# Tuning an antibody Fv against a TrmB family regulator

The target is a TrmB family transcriptional regulator from Enterobacteriaceae, or possibly one domain of it: MKFKQVREEMTDVAVSMEYVMRGYYWLSLDDLADACCRSKVEIEFILEQMICFGMAHRDKWGRYSLTPAYRNYQDAA

The starting Fv: VH: QVQLVQSGAEVKKPGASVKVSCKAFGYTFTGYMIHWVRQAPGQGLEWVGWILPLGGVTRYAQKFQGRVTMTRDTSISTAYMELSRLRSDDTAVYYCARQAAGDGAGRLAYWGQGTMVTVSS VL: DIQMTQSPSSVSASVGDRVTIACQASQSVEKFVNWYQQRPGKAPQLLIYKADNLNSGVPSRFSGSGSGTDFTLTINSLQPEDFATYYCQQGISLPNTFGGGTKLEIK

The two are predicted to dock like this:
Amino acid sequence: MKFKQVREEMTDVAVSMEYVMRGYYWLSLDDLADACCRSKVEIEFILEQMICFGMAHRDKWGRYSLTPAYRNYQDAA
Amino acid sequence: QVQLVQSGAEVKKPGASVKVSCKAFGYTFTGYMIHWVRQAPGQGLEWVGWILPLGGVTRYAQKFQGRVTMTRDTSISTAYMELSRLRSDDTAVYYCARQAAGDGAGRLAYWGQGTMVTVSS
Amino acid sequence: DIQMTQSPSSVSASVGDRVTIACQASQSVEKFVNWYQQRPGKAPQLLIYKADNLNSGVPSRFSGSGSGTDFTLTINSLQPEDFATYYCQQGISLPNTFGGGTKLEIK
């Protein structure tokens, strides 16, 4: 599924979270949950979906970022 | 051209509230965080928090939690910062600044002109 | 919170001098340090982002370097308009934090 198709189906919370991640290279689950005023469970679910579609990734310390591929897609768009 | 234009100077008594506005021009308002940064006379820069106009998502510095509220009106591309229970040490210039996006650098590329808030008896 | 410590707090220099300003983070910020210039009575302006990238329109006499915890801003051949206060700021994690500033004054 292309990034465009996935993004069109994203919730308002997911889109907001994506925009926060455009501004900070690494963010923890706590950072994202707090920023979005949502539970860690809900935010982790969204992040796992984004990881599944190659839009986000997690490092070994549990920090999240948008993938280089997705950042390049956003720059081109 | 990206431009942020802030409301005029305010003089307040201790215990009052102030609401500073920041009108944005030249870009898609909802897509970029607006930060608020203050500077007391002769002092350095102090981060207050940010709002993402898309969704109204906010984050505040711990020092201001419970006294600051950041909002926006997307119909007029304007962000607001309201600070309550003012004290004399809240006297400062309050800046809004738009975060650049894309590379995750957390940089503040565009700044408003600043709004002086003076809190005195 | 990540603390950013700038040194020196002030420096006096002459037009044409080379000046180096240091910024140290309390923990690794990788390359996510930004530098701002603030002229008296004006808002800050972005100079350098991600340690060593010049912001658009910034003269080439400005340069930045560093990674991890130690960062520098260098101004080669100072000009009259460079007398200002300079701030570093880490962009890697919340909350955003600034250094205390370095005031650059005419000698």

The site combines a helical face around Tyr19 and Val20, an aromatic loop from Tyr24 to Trp26, and a helix carrying Asp31 and Ala35. Binder residues are labeled heavy-chain or light-chain, and unlabeled residues are the target's. Numbering is sequential along each chain. All structures and binding effects here are computed, and none has been tested experimentally. Each trial modifies the best design so far, called the template.

## The heavy-chain loops and the target helices

Trial 1 assesses heavy-chain p.Gly104Leu; the binder is predicted to fall far short of the template. The glycine backbone hydrogen bonds to the backbones of Arg22 and Tyr25, whereas the leucine variant cannot be placed reliably on the target. Such a close approach probably needs glycine's small size or conformational freedom, so glycine stays.

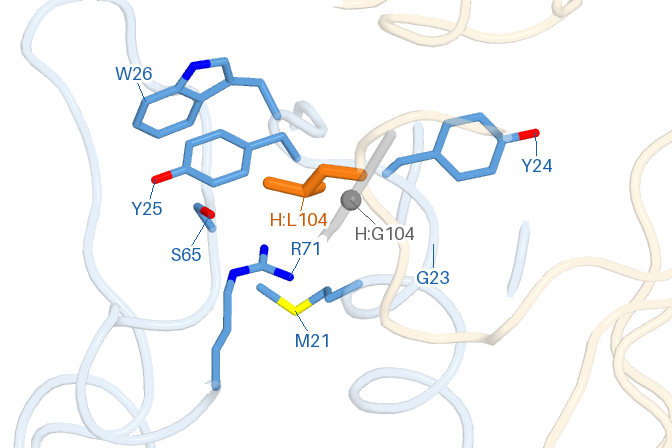
Heavy-chain p.Gly104Leu is laid onto the template's pose, with the old residue gray, the new one orange, and target residues including Gly23, Tyr24 and Tyr25 blue. These views use one predicted model apiece and draw its polar contacts as dashes; a bond that most other predictions lack is treated as absent in the text.

After heavy-chain p.Gly31Glu and p.Val57Asn in trial 2, predicted affinity is higher. Glutamate rests against Tyr19, which glycine only grazes. Asparagine replaces valine's nonpolar contact with Ala35 with a hydrogen bond to that residue's backbone. Either change could account for the gain, and both enter the template.

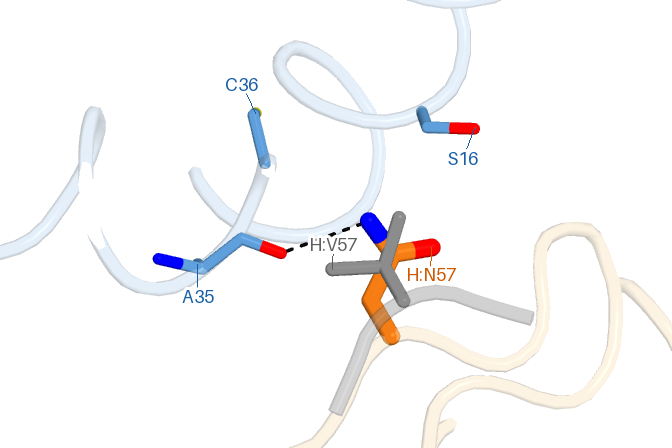
Heavy-chain p.Val57Asn is shown with Ser16, Ala35 and Cys36.

In trial 3, the heavy-chain p.Arg59Lys and p.Gly102Arg variant has a modeled grip about as tight as before. Lysine forms a salt bridge with Asp34 in place of the one with Asp31. The new arginine lies against Arg22, while glycine's backbone hydrogen bond to Arg71 disappears. These look like roughly even trades, and neither is kept.

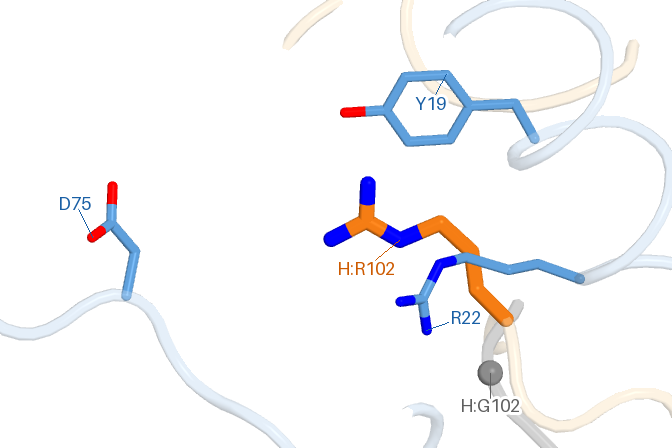
Heavy-chain p.Gly102Arg is shown with Tyr19, Arg22 and Asp75.

Trial 4 assesses heavy-chain p.Ala101Asn; the binder is predicted to perform much like the template. Alanine only brushes Arg22, and asparagine does little more with Arg22 and Asp75. The amide apparently finds no useful partner, and alanine remains.

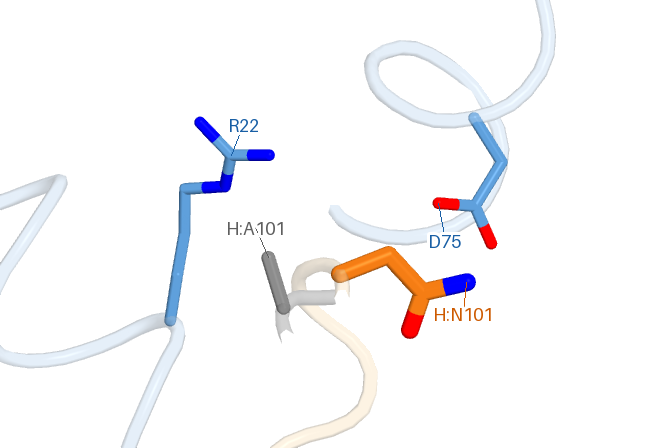
Heavy-chain p.Ala101Asn appears with Arg22 and Asp75.

After heavy-chain p.Ala105Pro in trial 5, computed affinity is higher. Alanine hardly reaches Gly23, but proline sits against Tyr24 and Tyr25. Its ring suits aromatic surfaces and may also stiffen CDR-H3 in a useful shape. The surrounding contacts adjust: heavy-chain Glu31 gains a hydrogen bond from its backbone to Arg22 but leaves Tyr19, and heavy-chain Met33 and Trp50 lose their packing against Tyr24. Proline is carried forward.

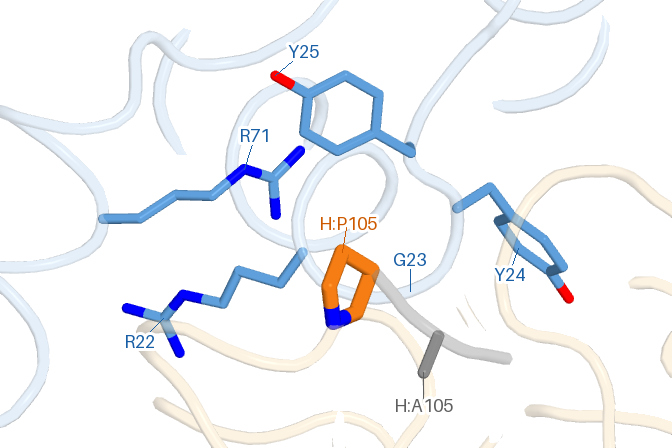
Heavy-chain p.Ala105Pro appears with Gly23, Tyr24, Tyr25 and Arg71.

## The Asp12 and Asp75 edges and the center around Tyr24

In trial 6, the variant with heavy-chain p.Leu54Tyr and light-chain p.Asn96Leu has a far looser predicted grip. Tyrosine retains the old leucine's contacts with Val15 and Tyr19, adds Ser16, and reaches Asp12 with a hydrogen bond. The new light-chain leucine still touches Tyr24 but cannot hydrogen bond to it as asparagine does. Losing that polar partner may be costly, although several heavy-chain hydrogen bonds also disappear. The pair is dropped.

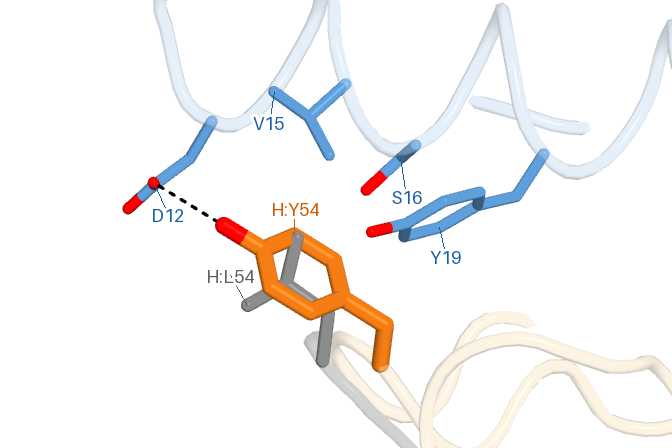
Heavy-chain p.Leu54Tyr is drawn with Asp12, Val15, Ser16 and Tyr19.

After heavy-chain p.Leu54Tyr and p.Gly102Val in trial 7, predicted affinity is higher. Tyrosine makes the same contacts as in trial 6, and valine settles against Asp75, which glycine only skims. Heavy-chain Tyr32 also gains a hydrogen bond to Arg22. Both changes join the template, though their contributions cannot be separated. Since the tyrosine is tolerated here, the light-chain change is the likelier cause of the loss in trial 6.

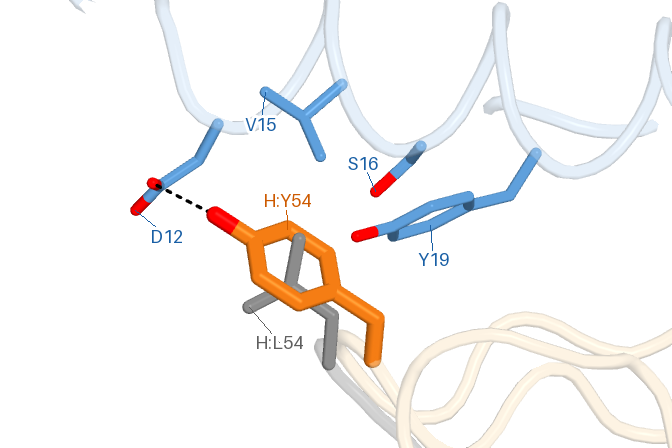
Heavy-chain p.Leu54Tyr in trial 7 is drawn with Asp12, Val15, Ser16 and Tyr19.

In trial 8, the heavy-chain p.Met33Trp and p.Gln99Asn variant's modeled grip is far looser. In the template, methionine fits against Val20 and Tyr24, and glutamine hydrogen bonds to the Arg22 backbone. The variant has no dependable pose to inspect. A rigid indole could crowd the site, or the shorter amide could fail to reach its partner. Neither change is kept.

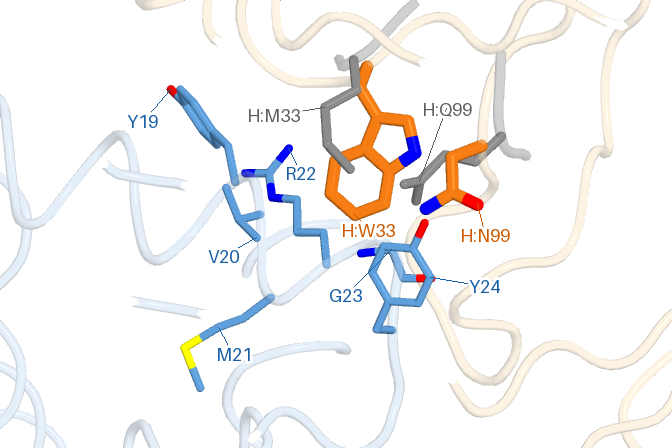
Heavy-chain p.Met33Trp and p.Gln99Asn are shown with the target stretch from Tyr19 to Tyr24.

Trial 9 assesses heavy-chain p.Asp103Tyr; the binder is predicted to underperform the template by a wide margin. Tyrosine leans on Asp75 but lacks the hydrogen bond that the aspartate's backbone makes to it. Heavy-chain Tyr32 and Gln99 also lose their hydrogen bonds to Arg22, suggesting that the large ring disturbs how the loops sit. Aspartate stays.

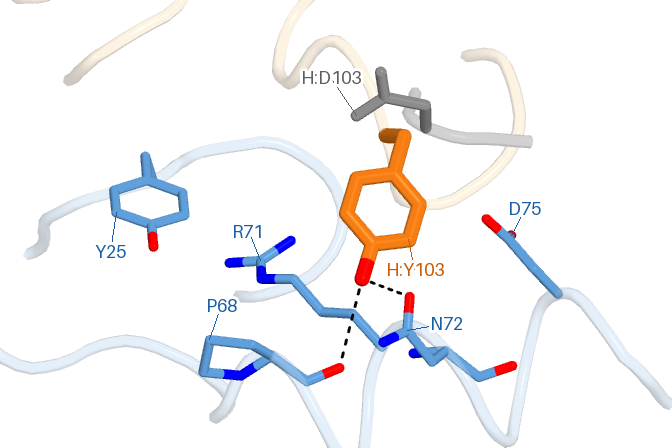
Heavy-chain p.Asp103Tyr is shown with Tyr25, Pro68, Arg71, Asn72 and Asp75.

## The aromatic loop and the CDR-H2 contacts

After light-chain p.Ile92Asn in trial 10, computed affinity is lower. Isoleucine lies against Trp26, and its backbone hydrogen bonds to the backbones of Tyr25 and Trp26. Asparagine keeps only the backbone bond to Trp26, and neighboring light-chain Ser93 loses its own bond there. A hydrophobic side chain on the indole probably helps align these backbones, and isoleucine is retained.

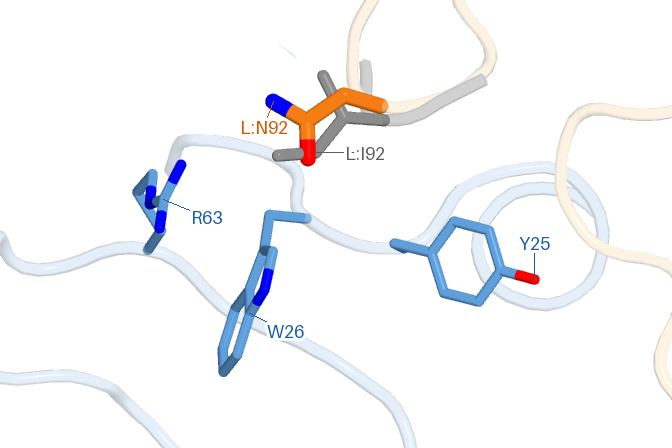
Light-chain p.Ile92Asn appears with Tyr25, Trp26 and Arg63.

In trial 11, the heavy-chain p.Asn57Leu variant's predicted grip is far looser. Leucine touches Cys36 but cannot replace asparagine's hydrogen bond to the Ala35 backbone, and heavy-chain Arg59 loses its salt bridge with Asp31. Leucine and asparagine are similar in size, so polarity seems to be what matters. The template keeps asparagine.

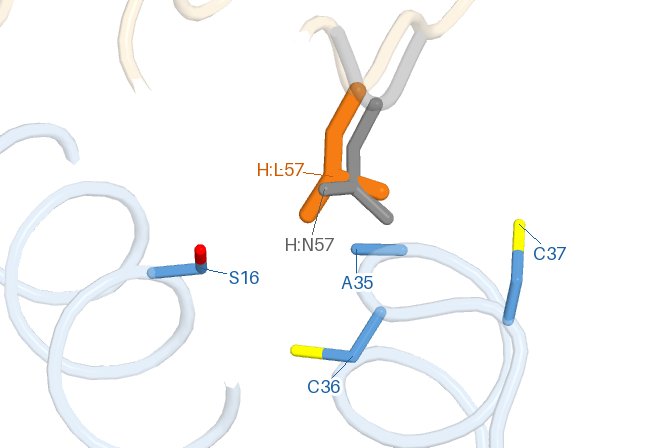
Heavy-chain p.Asn57Leu appears with Ser16, Ala35, Cys36 and Cys37.

Trial 12 assesses heavy-chain p.Asn57Ile with light-chain p.Ser93Tyr; the binder is expected to perform far below the template. Isoleucine contacts Ala35 without the hydrogen bond. Tyrosine gives up serine's bond to the Trp26 backbone for glancing contact with Tyr24 and Arg63. Each change removes a partner for the target's backbone, so either could contribute, and both are discarded.

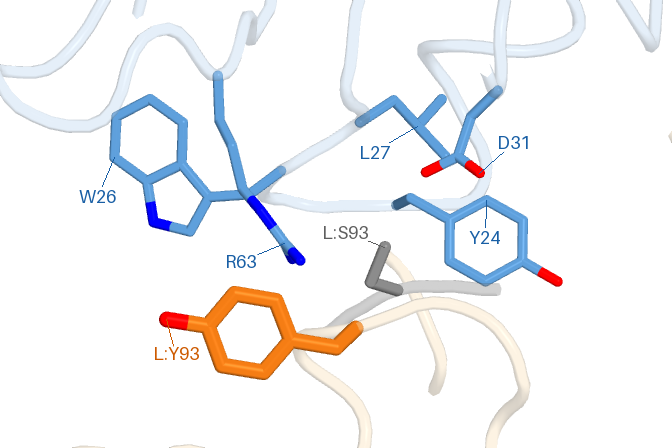
Light-chain p.Ser93Tyr is drawn with Tyr24, Trp26, Leu27, Asp31 and Arg63.

After heavy-chain p.Leu52Phe and light-chain p.Ser93Thr in trial 13, predicted affinity is much lower. Phenylalanine meets Ser16 and Tyr19 as leucine does, and threonine preserves the bond to the Trp26 backbone, so the direct contacts do not explain the drop. Added bulk may displace neighbors, since heavy-chain Tyr32 loses Arg22 and heavy-chain Tyr54 loses Ser16. The template is unchanged.

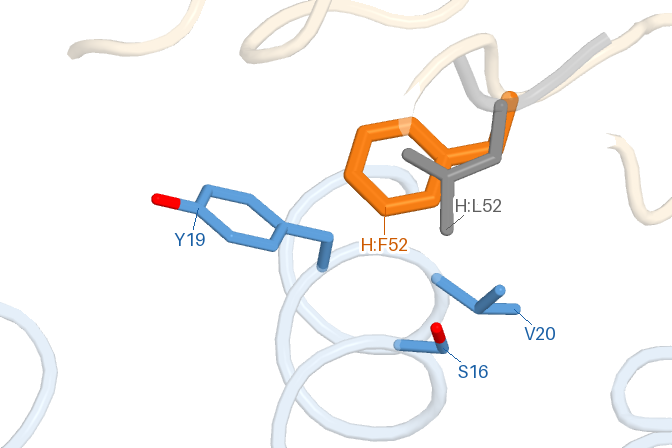
Heavy-chain p.Leu52Phe is drawn with Ser16, Tyr19 and Val20.

In trial 14, the light-chain p.Phe32Asp variant's modeled grip is looser. Both side chains touch Tyr25, but a small carboxylate is probably a poorer match for that ring than a phenyl group. Light-chain Glu30 also loses its hydrogen bond to Trp26, and heavy-chain contacts around Arg22 rearrange. Phenylalanine stays.

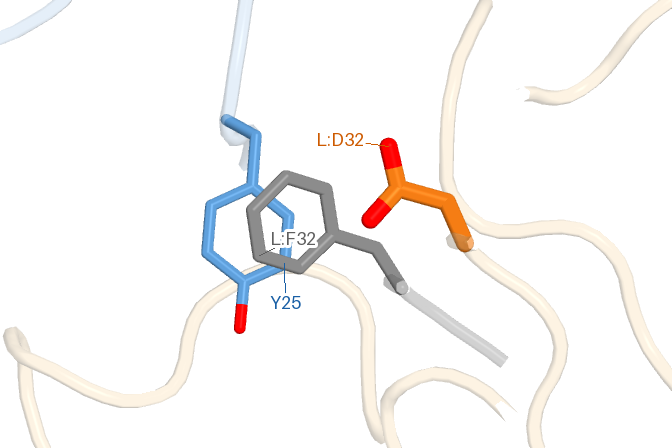
Light-chain p.Phe32Asp is shown with Tyr25.

Trial 15 assesses light-chain p.Lys50Gln and p.Leu94His; the binder is predicted to trail far behind the template. Glutamine loses most of lysine's contact with Tyr25. Histidine still touches Tyr24 and adds a hydrogen bond to it, but gives up leucine's contacts with Leu27 and Asp31. Several CDR-H3 hydrogen bonds vanish too. The new bond apparently cannot offset these losses, and neither change is adopted.

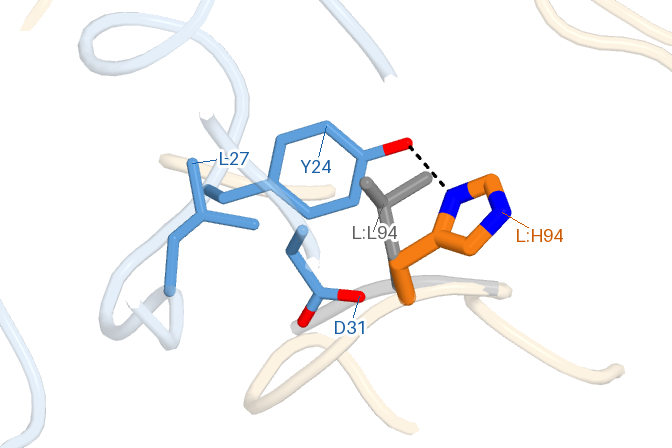
Light-chain p.Leu94His is shown with Tyr24, Leu27 and Asp31.

## The whole interface

The best design comes from trial 7 and is predicted to bind far better than the starting Fv. It carries heavy-chain p.Gly31Glu, p.Leu54Tyr, p.Val57Asn, p.Gly102Val and p.Ala105Pro, with the light chain unchanged.

Its sequence: VH: QVQLVQSGAEVKKPGASVKVSCKAFGYTFTEYMIHWVRQAPGQGLEWVGWILPYGGNTRYAQKFQGRVTMTRDTSISTAYMELSRLRSDDTAVYYCARQAAVDGPGRLAYWGQGTMVTVSS VL: DIQMTQSPSSVSASVGDRVTIACQASQSVEKFVNWYQQRPGKAPQLLIYKADNLNSGVPSRFSGSGSGTDFTLTINSLQPEDFATYYCQQGISLPNTFGGGTKLEIK

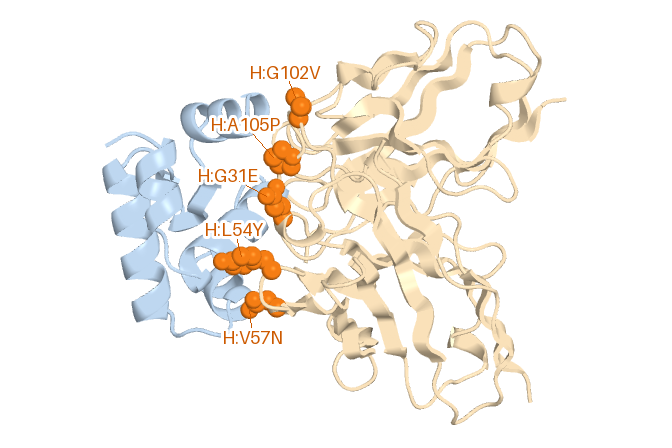
The final complex has the target in pale blue and the binder in pale orange, with side chains that differ from the start as orange spheres.

The predictions favor a binder that hydrogen bonds to the target's exposed backbone and covers its aromatic loop with nonpolar side chains. Single changes give the clearest evidence. They support heavy-chain Asn57 as a polar partner for the Ala35 backbone, and heavy-chain Asp103, Gly104 and Pro105 as a compact segment fitting between Asp75 and the Tyr24–Tyr25 pair. They also support aromatic light-chain Phe32 on Tyr25 and hydrophobic light-chain Ile92 on Trp26.

Paired changes point more tentatively to heavy-chain Tyr54 reaching Asp12, light-chain Leu94 covering Leu27, and light-chain Asn96 as a polar partner for Tyr24. The models argue against extra bulk at heavy-chain positions 103 and 104, and possibly 33 and 52. They also disfavor replacing hydrogen-bonding amides with aliphatic side chains, or putting small polar groups where nonpolar ones cover Tyr25 and Trp26.